Redesigning a minibinder against an HTH HARE-type domain

The target was an HTH HARE-type domain-containing protein from Anaerolineae.

Target sequence: MKILEPDYNSPPITDQALKILDVLQDKPGEWMKRKEIALALGKRRLTPYDIELLQRLCDEKLAEIGKRPNPTPIGFEYAYRAMSED

Starting binder sequence: MSLFEQTKELLLEFAKILIKAGMKELANESLDLVGKANDPEDVMYASQFFDVMDDLVKETRGIVTKEQYKKLKRIYYEVAEVTIELEKKANQ

Co-folded model of the target and the binder:
């Protein structure tokens, strides 16, 4: 019987990051705005930590960020979707 | 003054207006975001500040005085301008 060695090669993705990814994966191919992600998580708005986790998911190629036009003074808002498995 | 510092100053001014209007909990949302920002030139934080201000401007309409609302809207547009500049820097 072999003793399994600890995995020191990659840090684990946090439970909160996995919840966010699950929200995105529940609507594959659909762009979700920050407010829509917050609502799916049962929150009034995303925290700065939630935004940091979204950025990490994008850096890891598990999600992607896009810009959608809107009628605000900035003219756009950010939206996210789960990366395609293709 | 950095664009991030300008955004923080605008959020502080926004919070002061909300406090004078008796909307202390909404003011605390703005201050909480400022206190938790980690990267002074991160457009993601600036855009999040803008999103909060967009909601607060909408929530204060008809509740604060017309003078207070006008000031809140001015700050809102100024933060939008800072956010646009940060987005341009991020794409250089």
């Amino acid at each position: 019987m072999k003793i399994l060695e600890p995995d020191y090669n990659s840090p684990p993705i946090t439970d909160q990051a996995l919840k966010i990814l699950d929200v995105l994966q529940d609507k594959p191919g659909e762009w979700m705005k920050r407010k829509e992600i917050a609502l799916a998580l049962g929150k009034r708005r995303l925290t700065p930590y939630d935004i940091e986790l979204l950025q990490r998911l994008c850096d890891e190629k598990l999600a992607e960020i896009g810009k959608r036009p809107n009628p605000t003074p900035i003219g756009f808002e950010y939206a996210y979707r789960a990366m395609s498995e293709d | 003054m950095s664009l991030f510092e300008q955004t923080k100053e605008l959020l502080l001014e926004f919070a002061k207006i909300l406090i004078k209007a008796g909307m202390k909990e909404l003011a605390n949302e703005s201050l909480d975001l400022v206190g938790k920002a980690n990267d002074p030139e991160d457009v993601m934080y600036a855009s999040q500040f803008f999103d909060v201000m967009d909601d607060l401007v909408k929530e204060t309409r008809g509740i604060v005085t017309k003078e207070q609302y006008k000031k809140l809207k001015r700050i809102y547009y100024e933060v939008a301008e800072v956010t646009i500049e940060l987005e341009k820097k991020a794409n250089q």

All structures and binding outcomes here were predicted by computer, and none was measured in an experiment.

The first variant put glutamate in place of the binder's Gln48, isoleucine in place of Asp55 and tryptophan in place of Glu87. On the target, Gln48 had hydrogen-bonded to the Leu46 backbone, Asp55 had formed salt bridges with Lys35 and Arg45, and Glu87 had paired with Lys67. In this binder, the replacements sharply reduced predicted binding. No reliable bound arrangement emerged, possibly because acidic partners for those positive charges were gone.

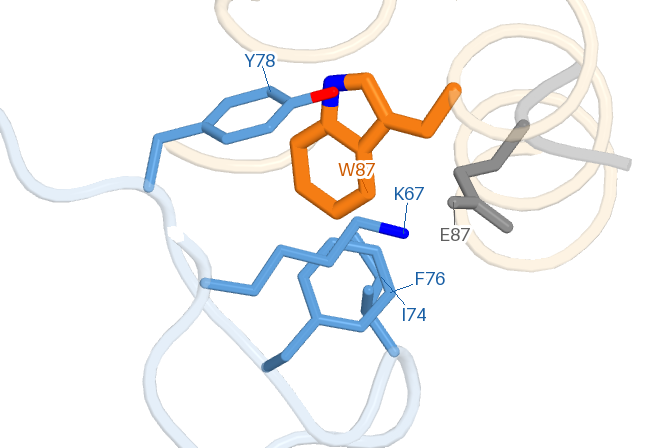
Tryptophan (orange) in place of Glu87 (gray), with target Lys67, Ile74, Phe76 and Tyr78 in blue. In every panel, a dashed line is a polar contact in that particular model; the discussion ignores those that don't recur across predictions.

Next came arginine in place of Glu29, threonine in place of Val43 and phenylalanine in place of Tyr76. The originals had, respectively, paired with target Arg44 and Arg45, grazed target Tyr78 and rested on target Pro73. Grafting these onto the running best greatly loosened its modelled grip. The pose became uncertain, with repulsion between arginines a plausible contributor.

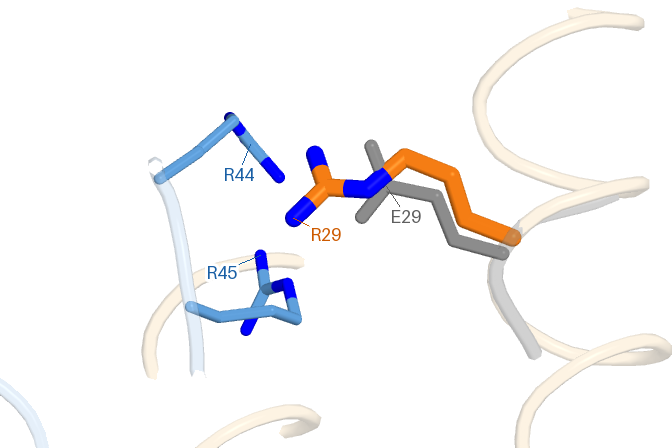
Arginine in place of Glu29, overlaid on the earlier pose beside target Arg44 and Arg45.

Another variant had tyrosine in place of Lys36, a loop residue lying against target Pro48. Predicted affinity roughly matched the running best, so the starting design stayed. The ring touched target Pro48 and Tyr49, apparently to little benefit.

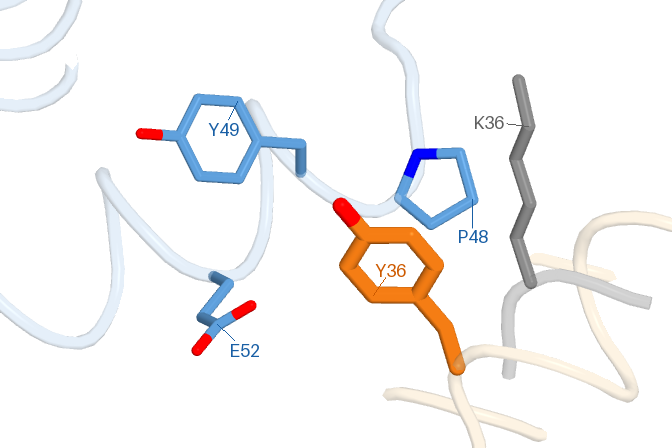
Tyrosine in place of Lys36, with target Pro48, Tyr49 and Glu52.

Histidine in place of Gln48 came with aspartate in place of Glu87 and glutamate in place of Asn91. On the target, Gln48 had contacted Leu46 and Ile51, Glu87 had met Lys67 and Phe76, and Asn91 had scarcely reached Lys67. Relative to the running best, these made a better predicted binder, and all were carried forward. His48 kept the backbone hydrogen bond while nestling against target Leu46, Thr47, Pro48 and Ile51, and both acids paired with target Lys67. Broader packing or the added salt bridge may have helped.

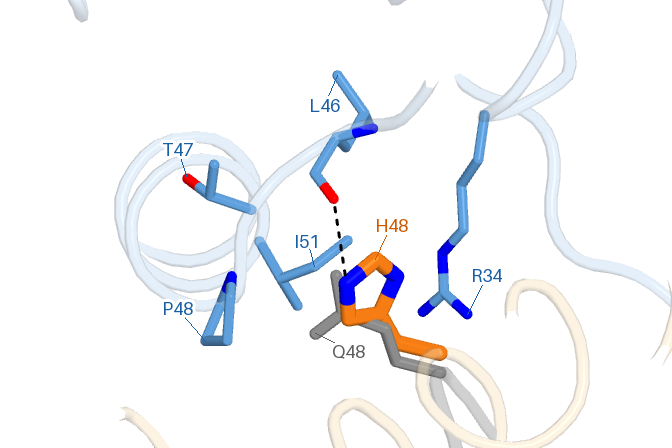
Histidine in place of Gln48, with target Arg34, Leu46, Thr47, Pro48 and Ile51.

Methionine then went in place of Asp32, which had no consistent target contact. In this binder, it greatly reduced predicted binding. No dependable pose remained, and the contacts offered no explanation.

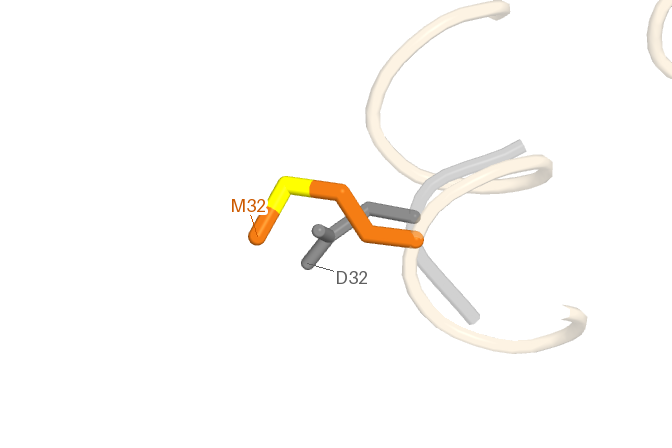
Methionine in place of Asp32, overlaid on the earlier pose.

The next variant combined methionine in place of Val52, arginine in place of Glu59 and glutamate in place of Ala80. On the target, Val52 had touched Arg45, Glu59 had paired with Arg44 and Arg45, and Ala80 had sat against Pro73. Adding these to the running best severely weakened its computed grip. The binder could not be placed reliably; charge repulsion, crowding or an acid against the nonpolar proline could have contributed.

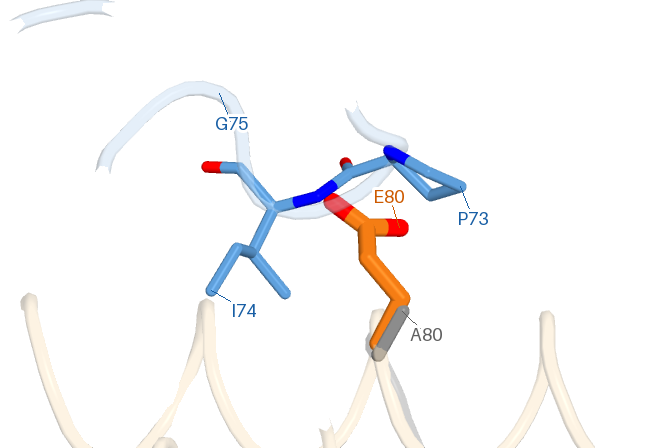
Glutamate in place of Ala80, overlaid on the earlier pose near target Pro73, Ile74 and Gly75.

Glutamate returned in place of Asp87, which had paired with target Lys67 and touched target Phe76. Expected affinity fell far below the running best, with no convincing pose. Glutamate had made those same contacts in the starting design, so its extra length perhaps became a problem only alongside the binder's His48 and Glu91.

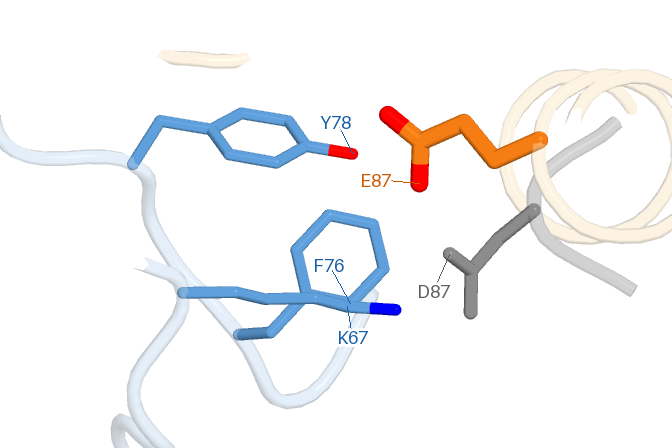
Glutamate in place of Asp87, overlaid on the earlier pose with target Lys67, Phe76 and Tyr78.

Tyrosine was tried again in place of Lys36, which now only brushed target Pro48. Relative to the running best, it made a far better predicted binder and was kept. The ring settled on that proline, binder Glu25 met target Arg44, and binder Asp87 hydrogen-bonded to target Tyr78, though some contacts disappeared, including binder Glu59's salt bridge to target Arg44. Given its earlier neutral result, tyrosine's benefit probably depended on the intervening replacements.

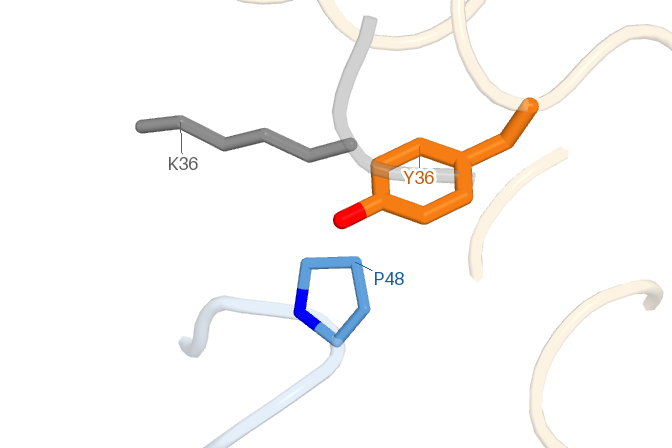
Tyrosine in place of Lys36 beside target Pro48, with the old binder overlaid on the new pose.

Methionine in place of Leu26, methionine in place of Phe50 and arginine in place of Tyr77 followed. On the target, Leu26 had grazed Arg44 and Arg45, Phe50 had covered Thr72, Pro73 and Ile74, and Tyr77 had leaned on Pro73. In this binder, the combination cut predicted binding steeply. Met50 only skimmed that target loop and Arg77 held no lasting contact, suggesting the aromatic rings suited its nonpolar surface better.

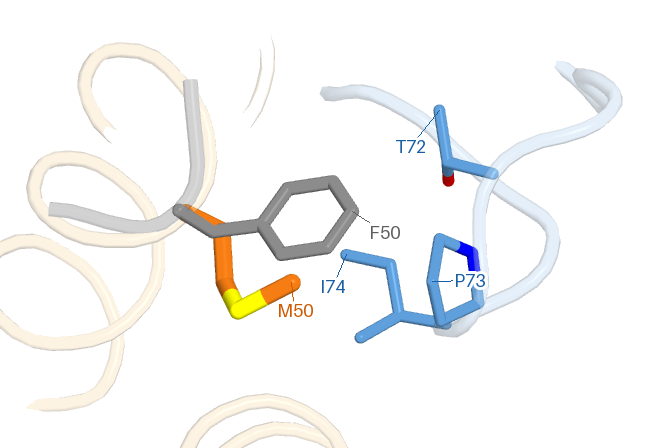
Methionine in place of Phe50, with target Thr72, Pro73 and Ile74.

Glutamate went in place of Asp42, a loop residue without a regular target partner. Grafting it onto the running best greatly loosened the modelled grip. Glutamate found no partner either, leaving the loss unexplained by contacts.

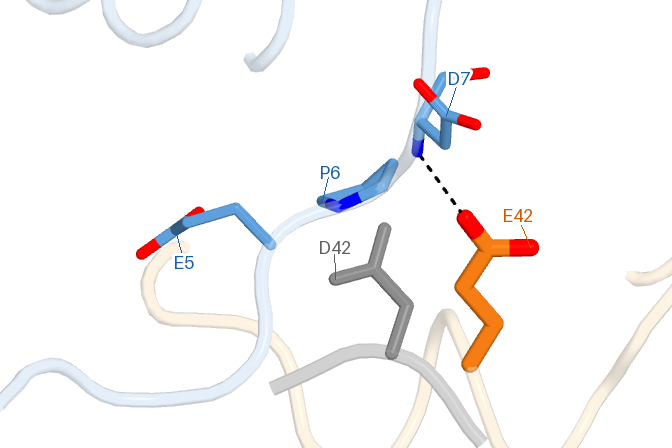
Glutamate in place of Asp42, with target Glu5, Pro6 and Asp7 and the old binder overlaid on the new pose.

Methionine was retried in place of Asp32, still without a stable target contact. Predicted affinity dropped far below the running best. Again the pose was unresolved, for no evident reason.

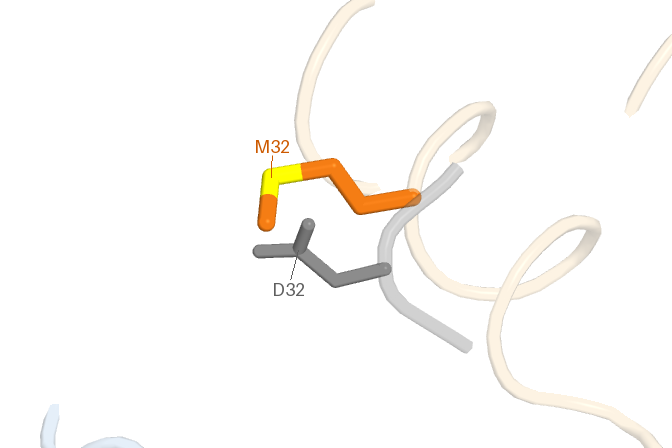
Methionine in place of the binder's Asp32.

Phenylalanine went in place of Leu11, in the binder's first helix and without sustained target contact. Relative to the running best, this made a better predicted binder and was carried forward. The ring made no regular target contact either, so any benefit was presumably indirect, perhaps through packing within the binder.

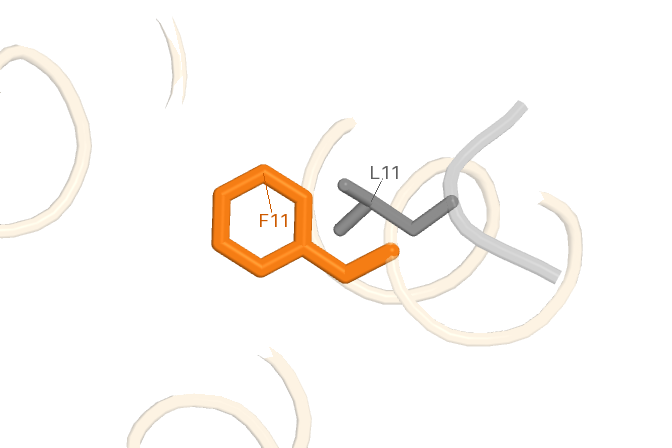
Phenylalanine in place of the binder's Leu11.

Glutamine came next in place of Asp42, which now lightly touched target Gln55. In this binder, it strongly reduced predicted binding. Gln42 had no stable partner, and binder Asp32 and Leu33 lost target Pro48. Since glutamate also fared badly, the short aspartate may have helped shape the binder's loop.

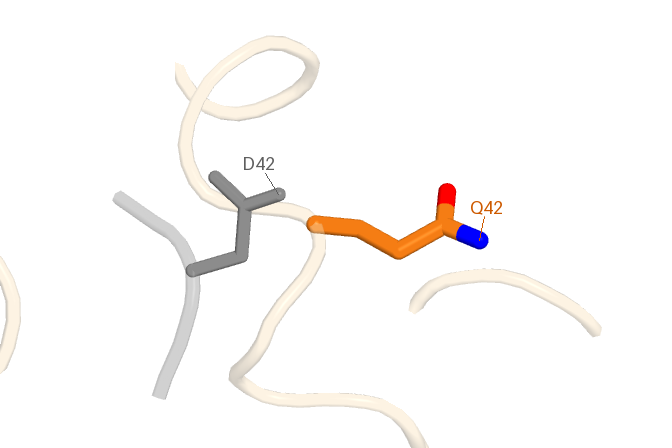
Glutamine in place of Asp42, with the old binder overlaid on the new pose.

Phenylalanine went in place of Tyr36, which by now lay against target Pro48 and Tyr49 and hydrogen-bonded to target Glu52. Introducing it into the running best greatly weakened the computed grip. Of those contacts, only the proline remained. Phenylalanine lacks just the hydroxyl, so that group's hydrogen bond likely helped position the ring.

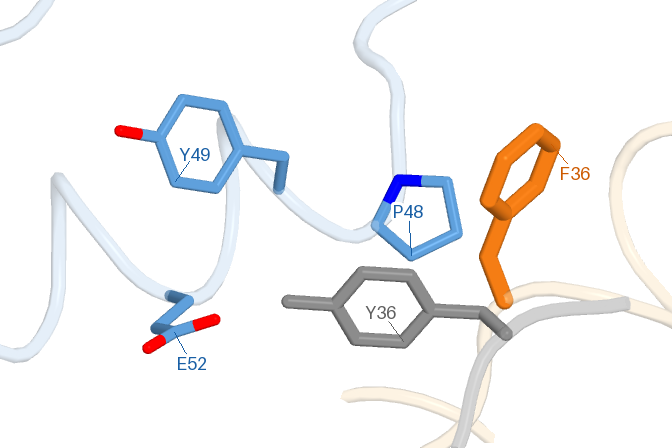
Phenylalanine in place of Tyr36, with target Pro48, Tyr49 and Glu52.

Another variant carried proline in place of Asp32, glutamine in place of Met44 and isoleucine in place of Tyr76. On the target, Asp32 had touched Pro48, Met44 had met Ile65 and Tyr78, and Tyr76 had rested on Pro73. Expected affinity decreased sharply from the running best. Gln44 added hydrogen bonds to target Arg34 and Tyr80, but Ile76 lost its hold, and proline may have distorted the binder's second helix.

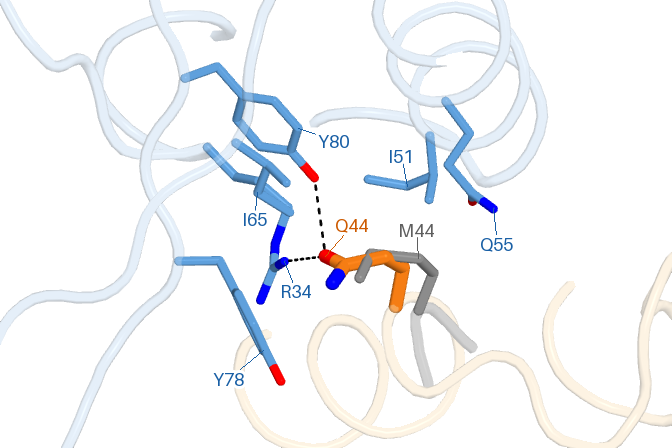
Glutamine in place of Met44, with target Arg34, Gln55, Ile65, Tyr78 and Tyr80.

Arginine alone then went in place of Met44, the neighbour of target Ile65 and Tyr78. Relative to the running best, it made a much poorer predicted binder. It kept both contacts, reached target Gln55 and made a backbone hydrogen bond to target Arg34, while binder Glu29 lost its salt bridge to target Arg44. A positive charge probably suited this partly nonpolar patch near an arginine poorly.

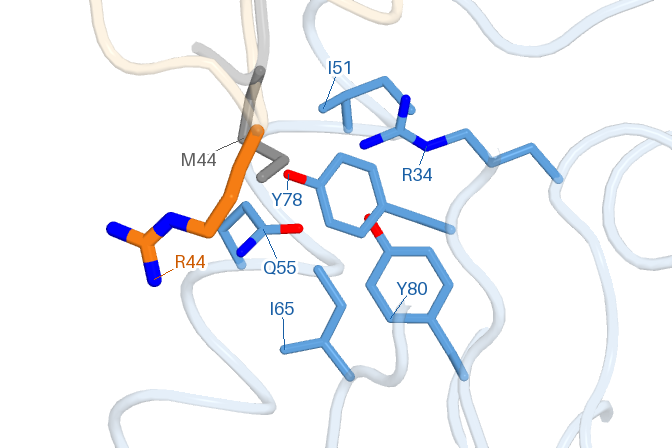
Arginine in place of Met44, with target Arg34, Gln55, Ile65 and Tyr78.

Arginine was also tried in place of Leu33, which had pressed against target Pro48. In this binder, it greatly reduced predicted binding. No trustworthy pose emerged, perhaps because a nonpolar contact gave way to a charge near target Arg45.

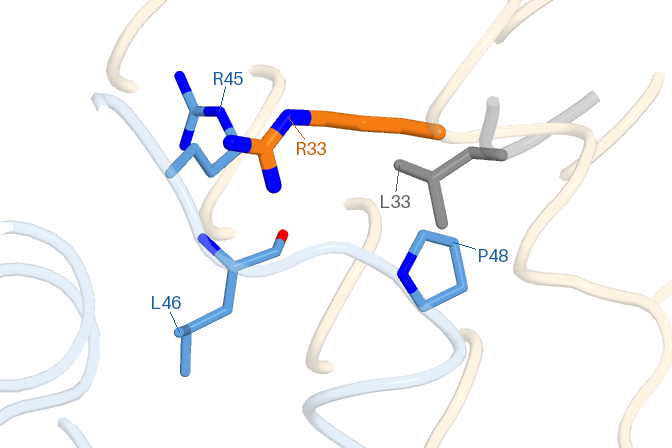
Arginine in place of Leu33, overlaid on the earlier pose with target Arg45, Leu46 and Pro48.

Valine went in place of Glu25, which had lain against target Arg44. Grafting it onto the running best severely loosened the modelled grip. Valine made no lasting contact, and binder His48 lost target Thr47 and Pro48. The short, neutral side chain probably lacked the reach and charge to engage the arginine.

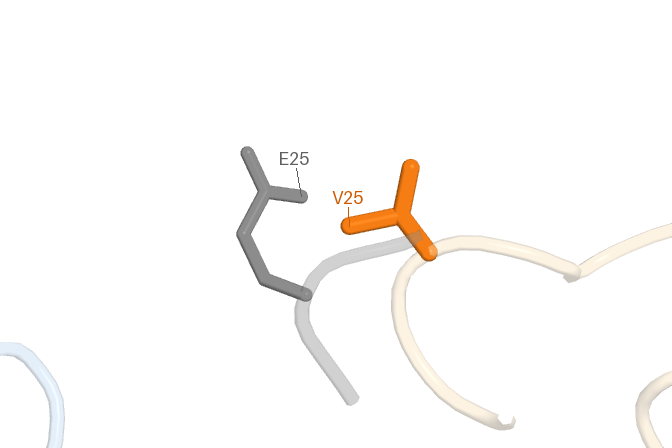
Valine in place of Glu25, with the old binder overlaid on the new pose.

The best design overall carried Phe11, Tyr36, His48, Asp87 and Glu91. It had a confidently modelled interface and was predicted to bind far better than the starting design.

Final binder sequence: MSLFEQTKELFLEFAKILIKAGMKELANESLDLVGYANDPEDVMYASHFFDVMDDLVKETRGIVTKEQYKKLKRIYYEVAEVTIELDKKAEQ

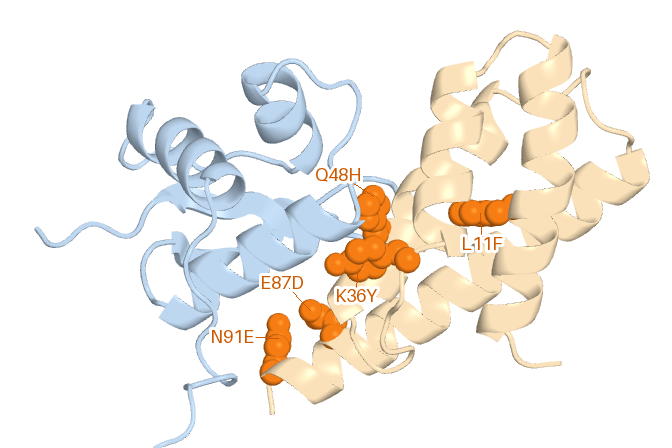
The final complex, with the target pale blue, the binder pale orange and the replaced side chains as orange spheres.

The predictions favored acids facing this target's positive charges: binder Glu25 and Glu29 at target Arg44 and Arg45, binder Asp51 at target Arg34, binder Asp55 at target Lys35 and Arg45, and binder Asp87 and Glu91 at target Lys67. Around target Pro48, they favored the binder's nonpolar Leu33 and two rings able to hydrogen-bond, Tyr36 and His48. The target's Pro73 and Ile74 were best covered by aromatic and largely nonpolar side chains, the binder's Phe50, Tyr76, Tyr77, Ala80, Thr83 and Ile84, while binder Met44 suited target Ile65 and Tyr78.

On the binder, the predictions argued against arginine at positions 33 and 44, valine at 25, removing Tyr36's hydroxyl and lengthening Asp87 in this setting. They also favored Phe11 and keeping Asp32 and Asp42, even though these made little or no contact with the target.